Client: The target is a histidine phosphatase family protein from Corynebacterium, possibly a single domain of it: MSATSRQGRIILARHGETYANKNRVLDTFPPGAELTEQGQQQAYALGDKLVEFSGEHLGQIYCGLAIRAQQTAMRAAERFRDSSGRALGRVLVREGVHEISAGDLEGSTDPEDAALYLDYFYRRLCGEQAALPGGESLRAILSRYLPVLVEMLNEHVDAGRDAVLVNHGAISRTVASHACGLEPEFARDHRLENCGLIVLEPRGQLFGSWTLTHWSDTPVEELGKA

The starting minibinder is: MGYSLDTSIRGVLSLYSIHKGSDELGKVVANFIIKQANENSEFRDFLESKGFSVDDFSDDDDIEDKVDEVIEALKKEYKKRQ

Co-folded model of the target and the binder:
Amino acid sequence: MSATSRQGRIILARHGETYANKNRVLDTFPPGAELTEQGQQQAYALGDKLVEFSGEHLGQIYCGLAIRAQQTAMRAAERFRDSSGRALGRVLVREGVHEISAGDLEGSTDPEDAALYLDYFYRRLCGEQAALPGGESLRAILSRYLPVLVEMLNEHVDAGRDAVLVNHGAISRTVASHACGLEPEFARDHRLENCGLIVLEPRGQLFGSWTLTHWSDTPVEELGKA
Amino acid sequence: MGYSLDTSIRGVLSLYSIHKGSDELGKVVANFIIKQANENSEFRDFLESKGFSVDDFSDDDDIEDKVDEVIEALKKEYKKRQ
Repeated sequence: MSATSRQGRIILARHGETYANKNRVLDTFPPGAELTEQGQQQAYALGDKLVEFSGEHLGQIYCGLAIRAQQTAMRAAERFRDSSGRALGRVLVREGVHEISAGDLEGSTDPEDAALYLDYFYRRLCGEQAALPGGESLRAILSRYLPVLVEMLNEHVDAGRDAVLVNHGAISRTVASHACGLEPEFARDHRLENCGLIVLEPRGQLFGSWTLTHWSDTPVEELGKA
Repeated sequence: MGYSLDTSIRGVLSLYSIHKGSDELGKVVANFIIKQANENSEFRDFLESKGFSVDDFSDDDDIEDKVDEVIEALKKEYKKRQ
């Protein structure tokens, strides 16, 4: 019938600012640090952002196990209800979507350890199965994350609705890069701000062939060549 | 709502692609096929219609070959639905 049916979207949202972000601590393993006061305000504003991006098409908010992801999701859901007049039901907490493990570097404030974390992040964008000591490979990361994406497709996105997953910076960028087949340098060079959105359109395609539409709230067309 | 056959097919094929060339390919993909069959009756019915059973993955020695057979059936169905 319609040749222009709405494409459902997976929206990956980074949690709000935490005390670990503020103090530059590698904090990846749940439950992790809580939101700062600024992080709480960012989470609340995320609710308004979701009204703007999805409005009536938003079907569900999901989040990971980390306290910062849960705090962000719950504040955003509260504001979405208050701003739009529509309640989404309970935020759904899921395993498998926590931040990419820092391994033996967990808790470090050493800038050289942060640089090593970022080096391995980039190597995984390039397709390497690189893992920090005590950490995880690209395959392990994608394998724990994909089942939640498949649930989001099943319950909402394949029916033309949007679903939001509140999770983390490095893992959102890594997953989006591989889901859409992005150049590694794109995901390396474009940050994801706290409560920023990466928006993906699967369009009934296999992982690897999805369409990126926004990165940290910015339409990809505005980021040079998408 | 409802779990559709299309979504489970895409999920399994996507995971297979992620693990292709890995020593863990058969085990990881088989476990996900089982999970999808348990959560999605259309997917379970499809597998059974092609002669597969989730119990077929109990023999670790043949698991990769059995996964490959399922993947070929899923690829055919995926192409038909595009």

Consultant: All structures and binding outcomes here are computed, not measured.

Client: Does the swap S14T sacrifice binding strength?

Consultant: No, predicted strength is preserved. Ser14, in the binder's first helix, hydrogen-bonds to the backbone of the target's Phe207. Threonine gives up that bond but rests against the target's Leu146 and Phe207, apparently an even trade. The baseline, our best design so far, keeps serine.

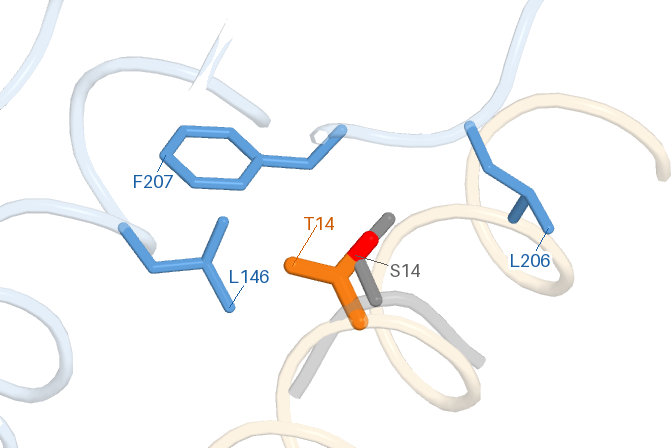
S14T beside the target's Leu146, Leu206 and Phe207, with the old side chain gray, the new one orange and target residues blue. Only one of the repeated predictions is pictured each time, with dashes for its possible hydrogen bonds; only those that persist from model to model count as bonds in the text.

Client: After R10I, how well does this binder bind?

Consultant: Probably less well than before. Arg10, in the same helix, forms a salt bridge with the target's Asp158 and lies along its Gly204, Gln205 and Leu206. Isoleucine lacks both the charge and the reach, which may be why the variant has no reliable placement.

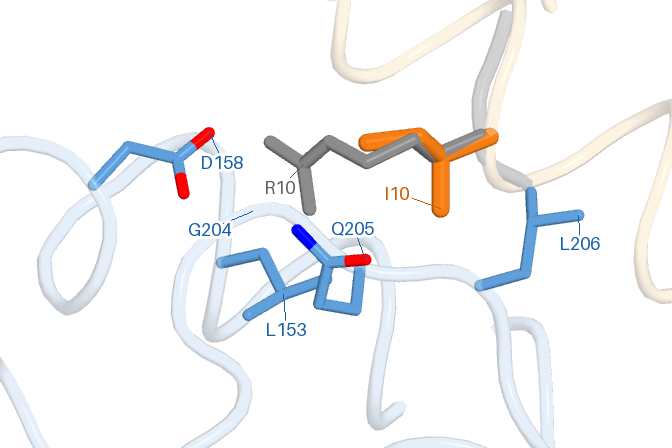
R10I with the target's Leu153, Asp158, Gly204, Gln205 and Leu206.

Client: Judge the L15P variant: does binding drop?

Consultant: Yes, it is predicted to drop. The binder's Leu15 sits against the target's Ser143 and Leu146, whereas the proline variant's position is uncertain. Proline cannot donate a backbone hydrogen bond, so it likely distorts the first helix.

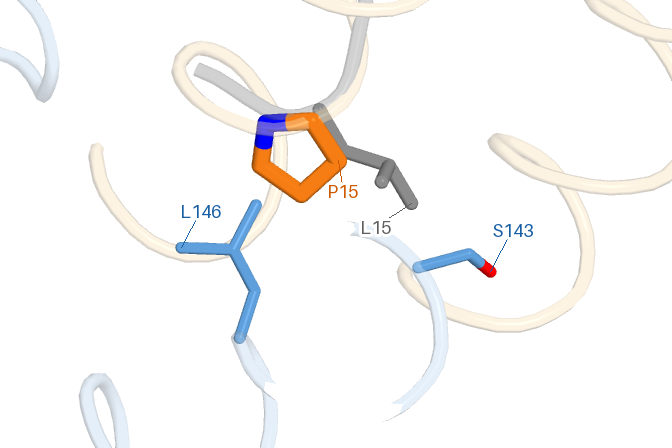
L15P with the target's Ser143 and Leu146.

Client: Is binding increased, decreased or unchanged by S4T?

Consultant: Decreased, in the prediction. Ser4, in the binder's opening loop, only grazes the target's Asn154, yet threonine leaves the binding arrangement in doubt. So light a contact does not explain the loss.

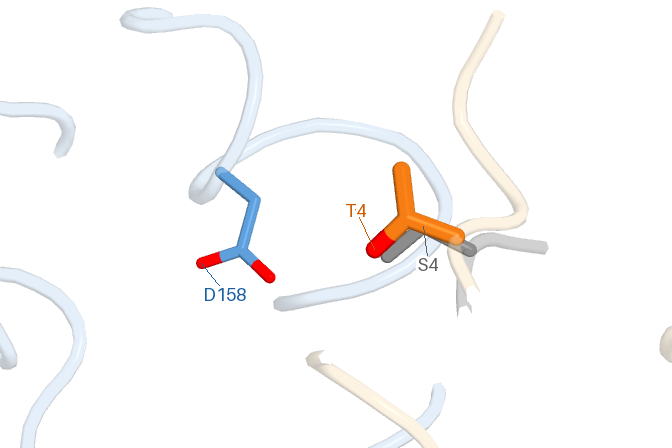
S4T with the target's Asp158.

Client: Give me a call on K35L: keep, cut or indifferent?

Consultant: Cut; predicted binding worsens. Lys35, in the binder's second helix, has no lasting contact with the target, and the leucine variant cannot be placed with confidence. Exchanging a charge for a greasy group might unsettle the binder itself, but the contacts offer no answer.

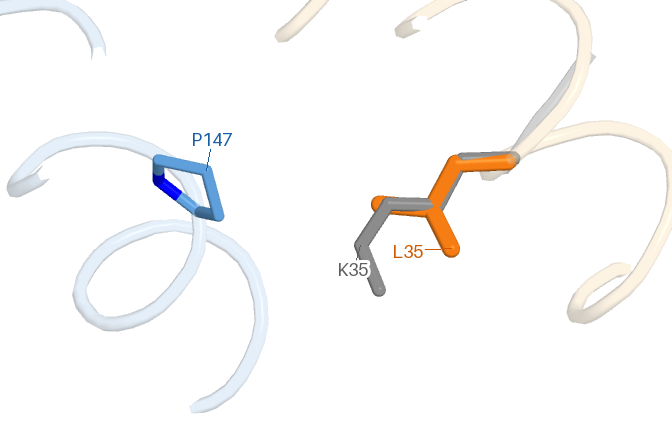
K35L with the target's Pro147.

Client: Would Y3Q be a gain or a loss?

Consultant: A predicted loss. Tyr3, in the binder's opening loop, leans on the target's Asn154 and Glu155 and hydrogen-bonds to the latter. With glutamine, no dependable arrangement emerges. It can still form hydrogen bonds, so the broad aromatic ring may be what is missed.

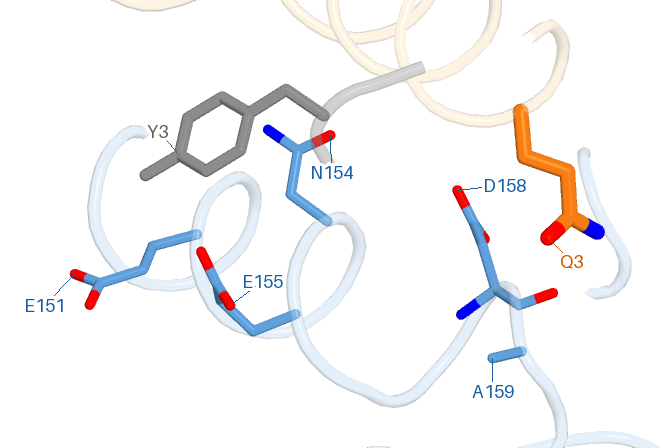
Y3Q laid onto the earlier design's pose, with the target's Glu151, Asn154, Glu155, Asp158 and Ala159.

Client: Does H19W sacrifice binding strength?

Consultant: No, predicted strength improves, and this becomes the baseline. His19, in the binder's first helix, touches the target's Arg139 and Ser143 and hydrogen-bonds to the serine. Tryptophan keeps that bond and the arginine contact, and its larger ring may suit arginine's flat, charged end.

Other contacts shift too. The binder's Tyr3 exchanges its bond to the target's Glu155 for packing on Val150 and Glu151, and the binder's Ser4 gains a backbone hydrogen bond to the target's Asn154. The binder's Arg10 and Ser22 lose touch with the target's Gln205 and Arg139, respectively. The gain may therefore not be purely local.

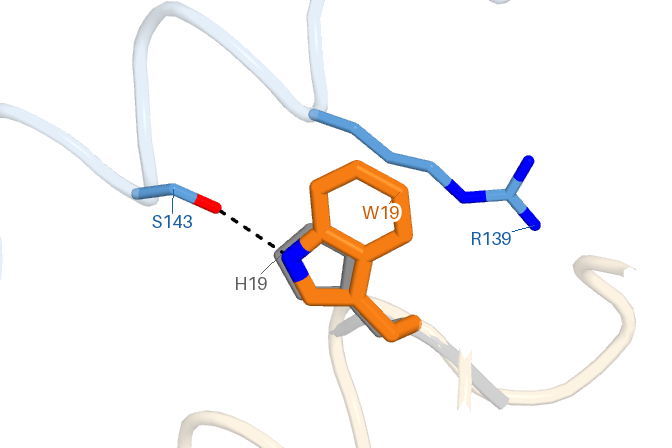
H19W with the target's Arg139 and Ser143.

Client: In the next step, T7N, how well does it bind?

Consultant: Probably far less well. Thr7, in the binder's first helix, nestles against the target's Val150 and Asn154 and hydrogen-bonds to Asp158. Asparagine yields no trustworthy placement. Though polar, it lacks threonine's compact pairing of hydroxyl and methyl, which this spot may require.

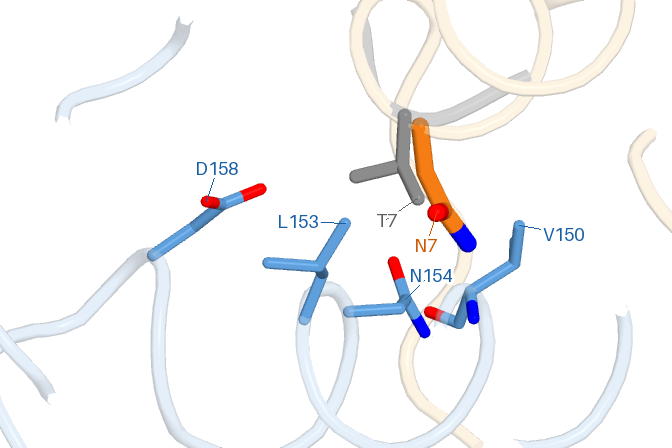
T7N laid onto the earlier design's pose, with the target's Val150, Leu153, Asn154 and Asp158.

Client: Judge I18L: does binding drop?

Consultant: Yes, predicted binding drops sharply. Ile18, in the binder's first helix, presses on the target's Arg139 and Leu142 and makes a backbone hydrogen bond with that arginine. Leucine keeps the bond and the Leu142 contact but stops packing on Arg139. The contacts just gained by the binder's Tyr3 and Ser4 also vanish. The two residues are isomers, so where the side chain branches seems to matter.

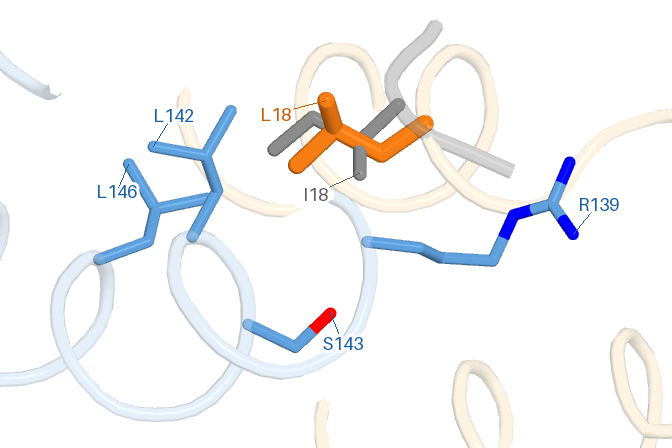
I18L with the target's Arg139, Leu142, Ser143 and Leu146.

Client: Classify Q36M: is binding increased, decreased or unchanged?

Consultant: Greatly increased, by prediction, so it joins H19W in the baseline. Neither glutamine nor methionine at this position in the binder's second helix steadily touches the target. Elsewhere, the binder's Thr7 gains a hydrogen bond to the target's Asn154 while leaving Val150, and the binder's Ser22 returns to the target's Arg139. Methionine might improve the binder's internal packing, but the cause is unclear.

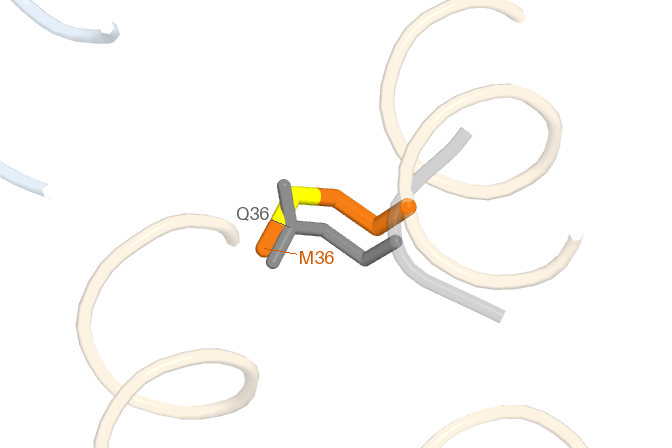
Q36M, with no target residue close enough to be drawn.

Client: Your call on T7E: keep, cut or indifferent?

Consultant: Cut; modelled binding worsens greatly. The binder's Thr7 now hydrogen-bonds to both Asn154 and Asp158 on the target, while the glutamate variant has no convincing fit. A longer, negative side chain probably suits this acidic neighborhood poorly.

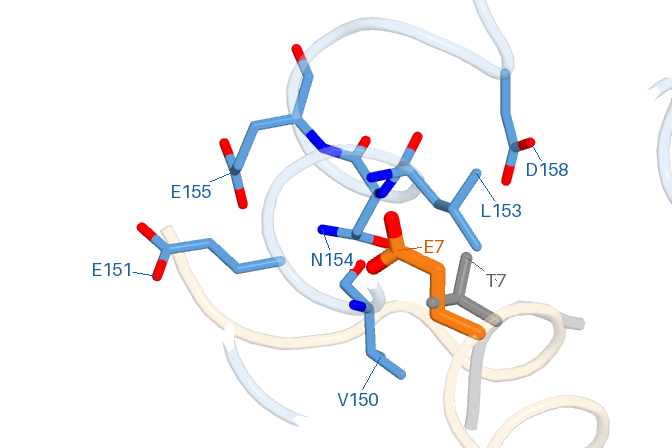
T7E laid onto the earlier design's pose, with the target's Val150, Glu151, Leu153, Asn154, Glu155 and Asp158.

Client: Would T7S be a gain or a loss?

Consultant: A large predicted loss. Serine retains the hydroxyl that the binder's Thr7 offers the target's Asn154 and Asp158, yet its placement is uncertain too. Together with asparagine and glutamate, this suggests polarity alone is insufficient: threonine's methyl may supply packing and hold the hydroxyl in position.

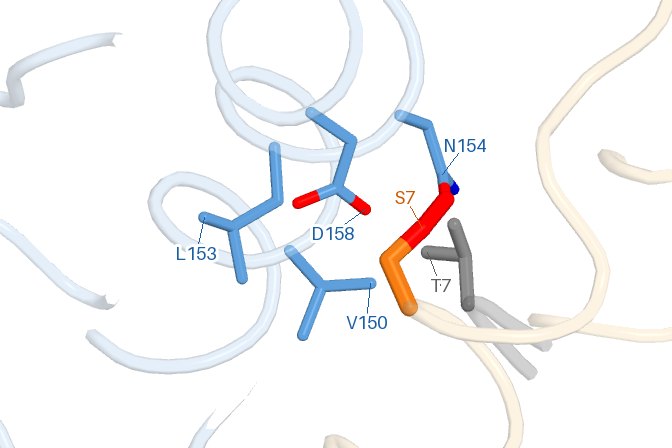
T7S with the target's Val150, Leu153, Asn154 and Asp158.

Client: Does L15M sacrifice binding strength?

Consultant: No, computed strength is preserved. Like the binder's Leu15, methionine lies against the target's Ser143 and Leu146, although two hydrogen bonds disappear, from the binder's Thr7 to the target's Asn154 and from its Trp19 to the target's Ser143. Given the proline result, this position seems to want a hydrophobic residue comfortable in a helix. The baseline keeps leucine.

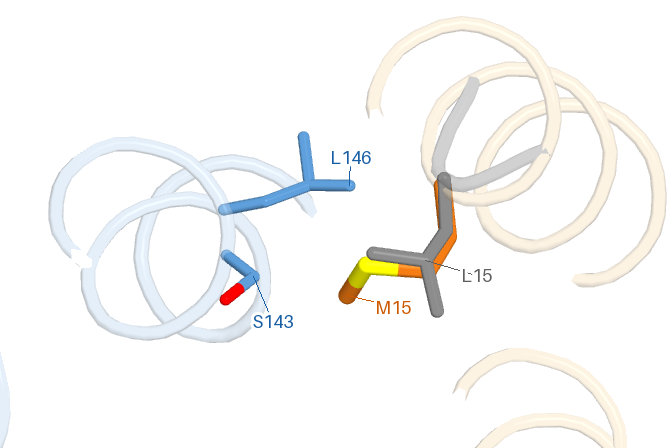
L15M with the target's Ser143 and Leu146.

Client: After L13F, how well does it bind?

Consultant: Probably much less well. Leucine and phenylalanine at this position in the binder's first helix both touch the target's Leu206. However, the binder's Thr7 and Ser14 lose their hydrogen bonds to the target's Asn154 and Phe207, respectively, and the binder's Ser22 leaves the target's Arg139. The bulkier ring may nudge the helix out of line.

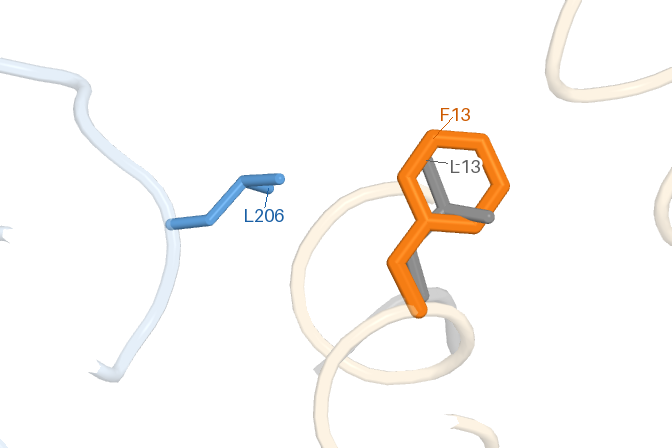
L13F with the target's Leu206.

Client: Judge S17N: does binding drop?

Consultant: No, it is predicted to climb, and the swap enters the baseline. Ser17, in the binder's first helix, makes no persistent target contact. Asparagine just brushes the target's Leu206, while the binder's Ser14 gains packing against the target's Phe207. A snugger fit along that target loop may explain the improvement.

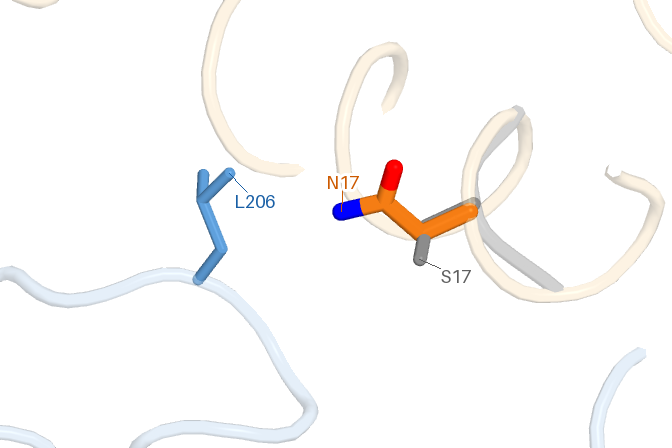
S17N with the target's Leu206.

Client: Which design is best overall?

Consultant: H19W/Q36M/S17N, predicted to bind far better than the start, with a confidently modelled interface: MGYSLDTSIRGVLSLYNIWKGSDELGKVVANFIIKMANENSEFRDFLESKGFSVDDFSDDDDIEDKVDEVIEALKKEYKKRQ

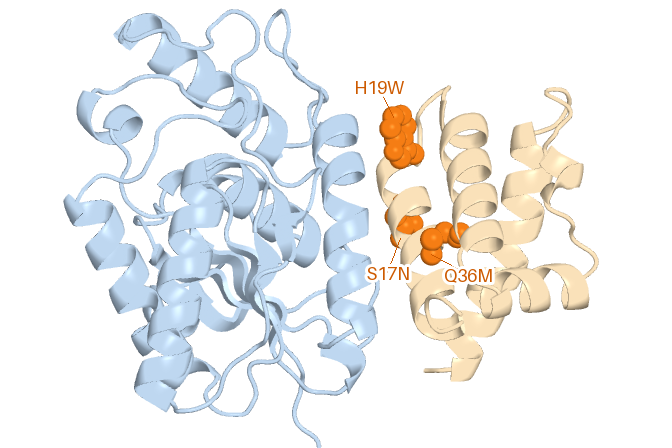
The final complex, with the target pale blue, the binder pale orange and side chains that differ from the start as orange spheres.

Client: What does this target want from a binder?

Consultant: The predictions favor a helix laid along the target's Arg139 to Asp158 stretch and against its Gly204 to Phe207 loop. At one end, they favor the binder's Thr7 hydrogen-bonding to the target's Asn154 and Asp158, its Arg10 pairing with that aspartate, and its aromatic Tyr3 covering the target's Val150, Glu151 and Asn154.

Further along, they favor leucine at binder position 13, a small hydroxyl residue at 14, and leucine or methionine at 15, meeting the target's hydrophobic Leu206, Phe207 and Leu146. The binder's Ile18 and Trp19 suit the target's Arg139. Asn17 and Met36 help with little or no direct contact, and the binder's Ser4 and Lys35 are worth retaining.

They disfavor proline at 15, extra bulk at 13, losing the charge at 10 or the ring at 3, and even close substitutes for Thr7 or Ile18.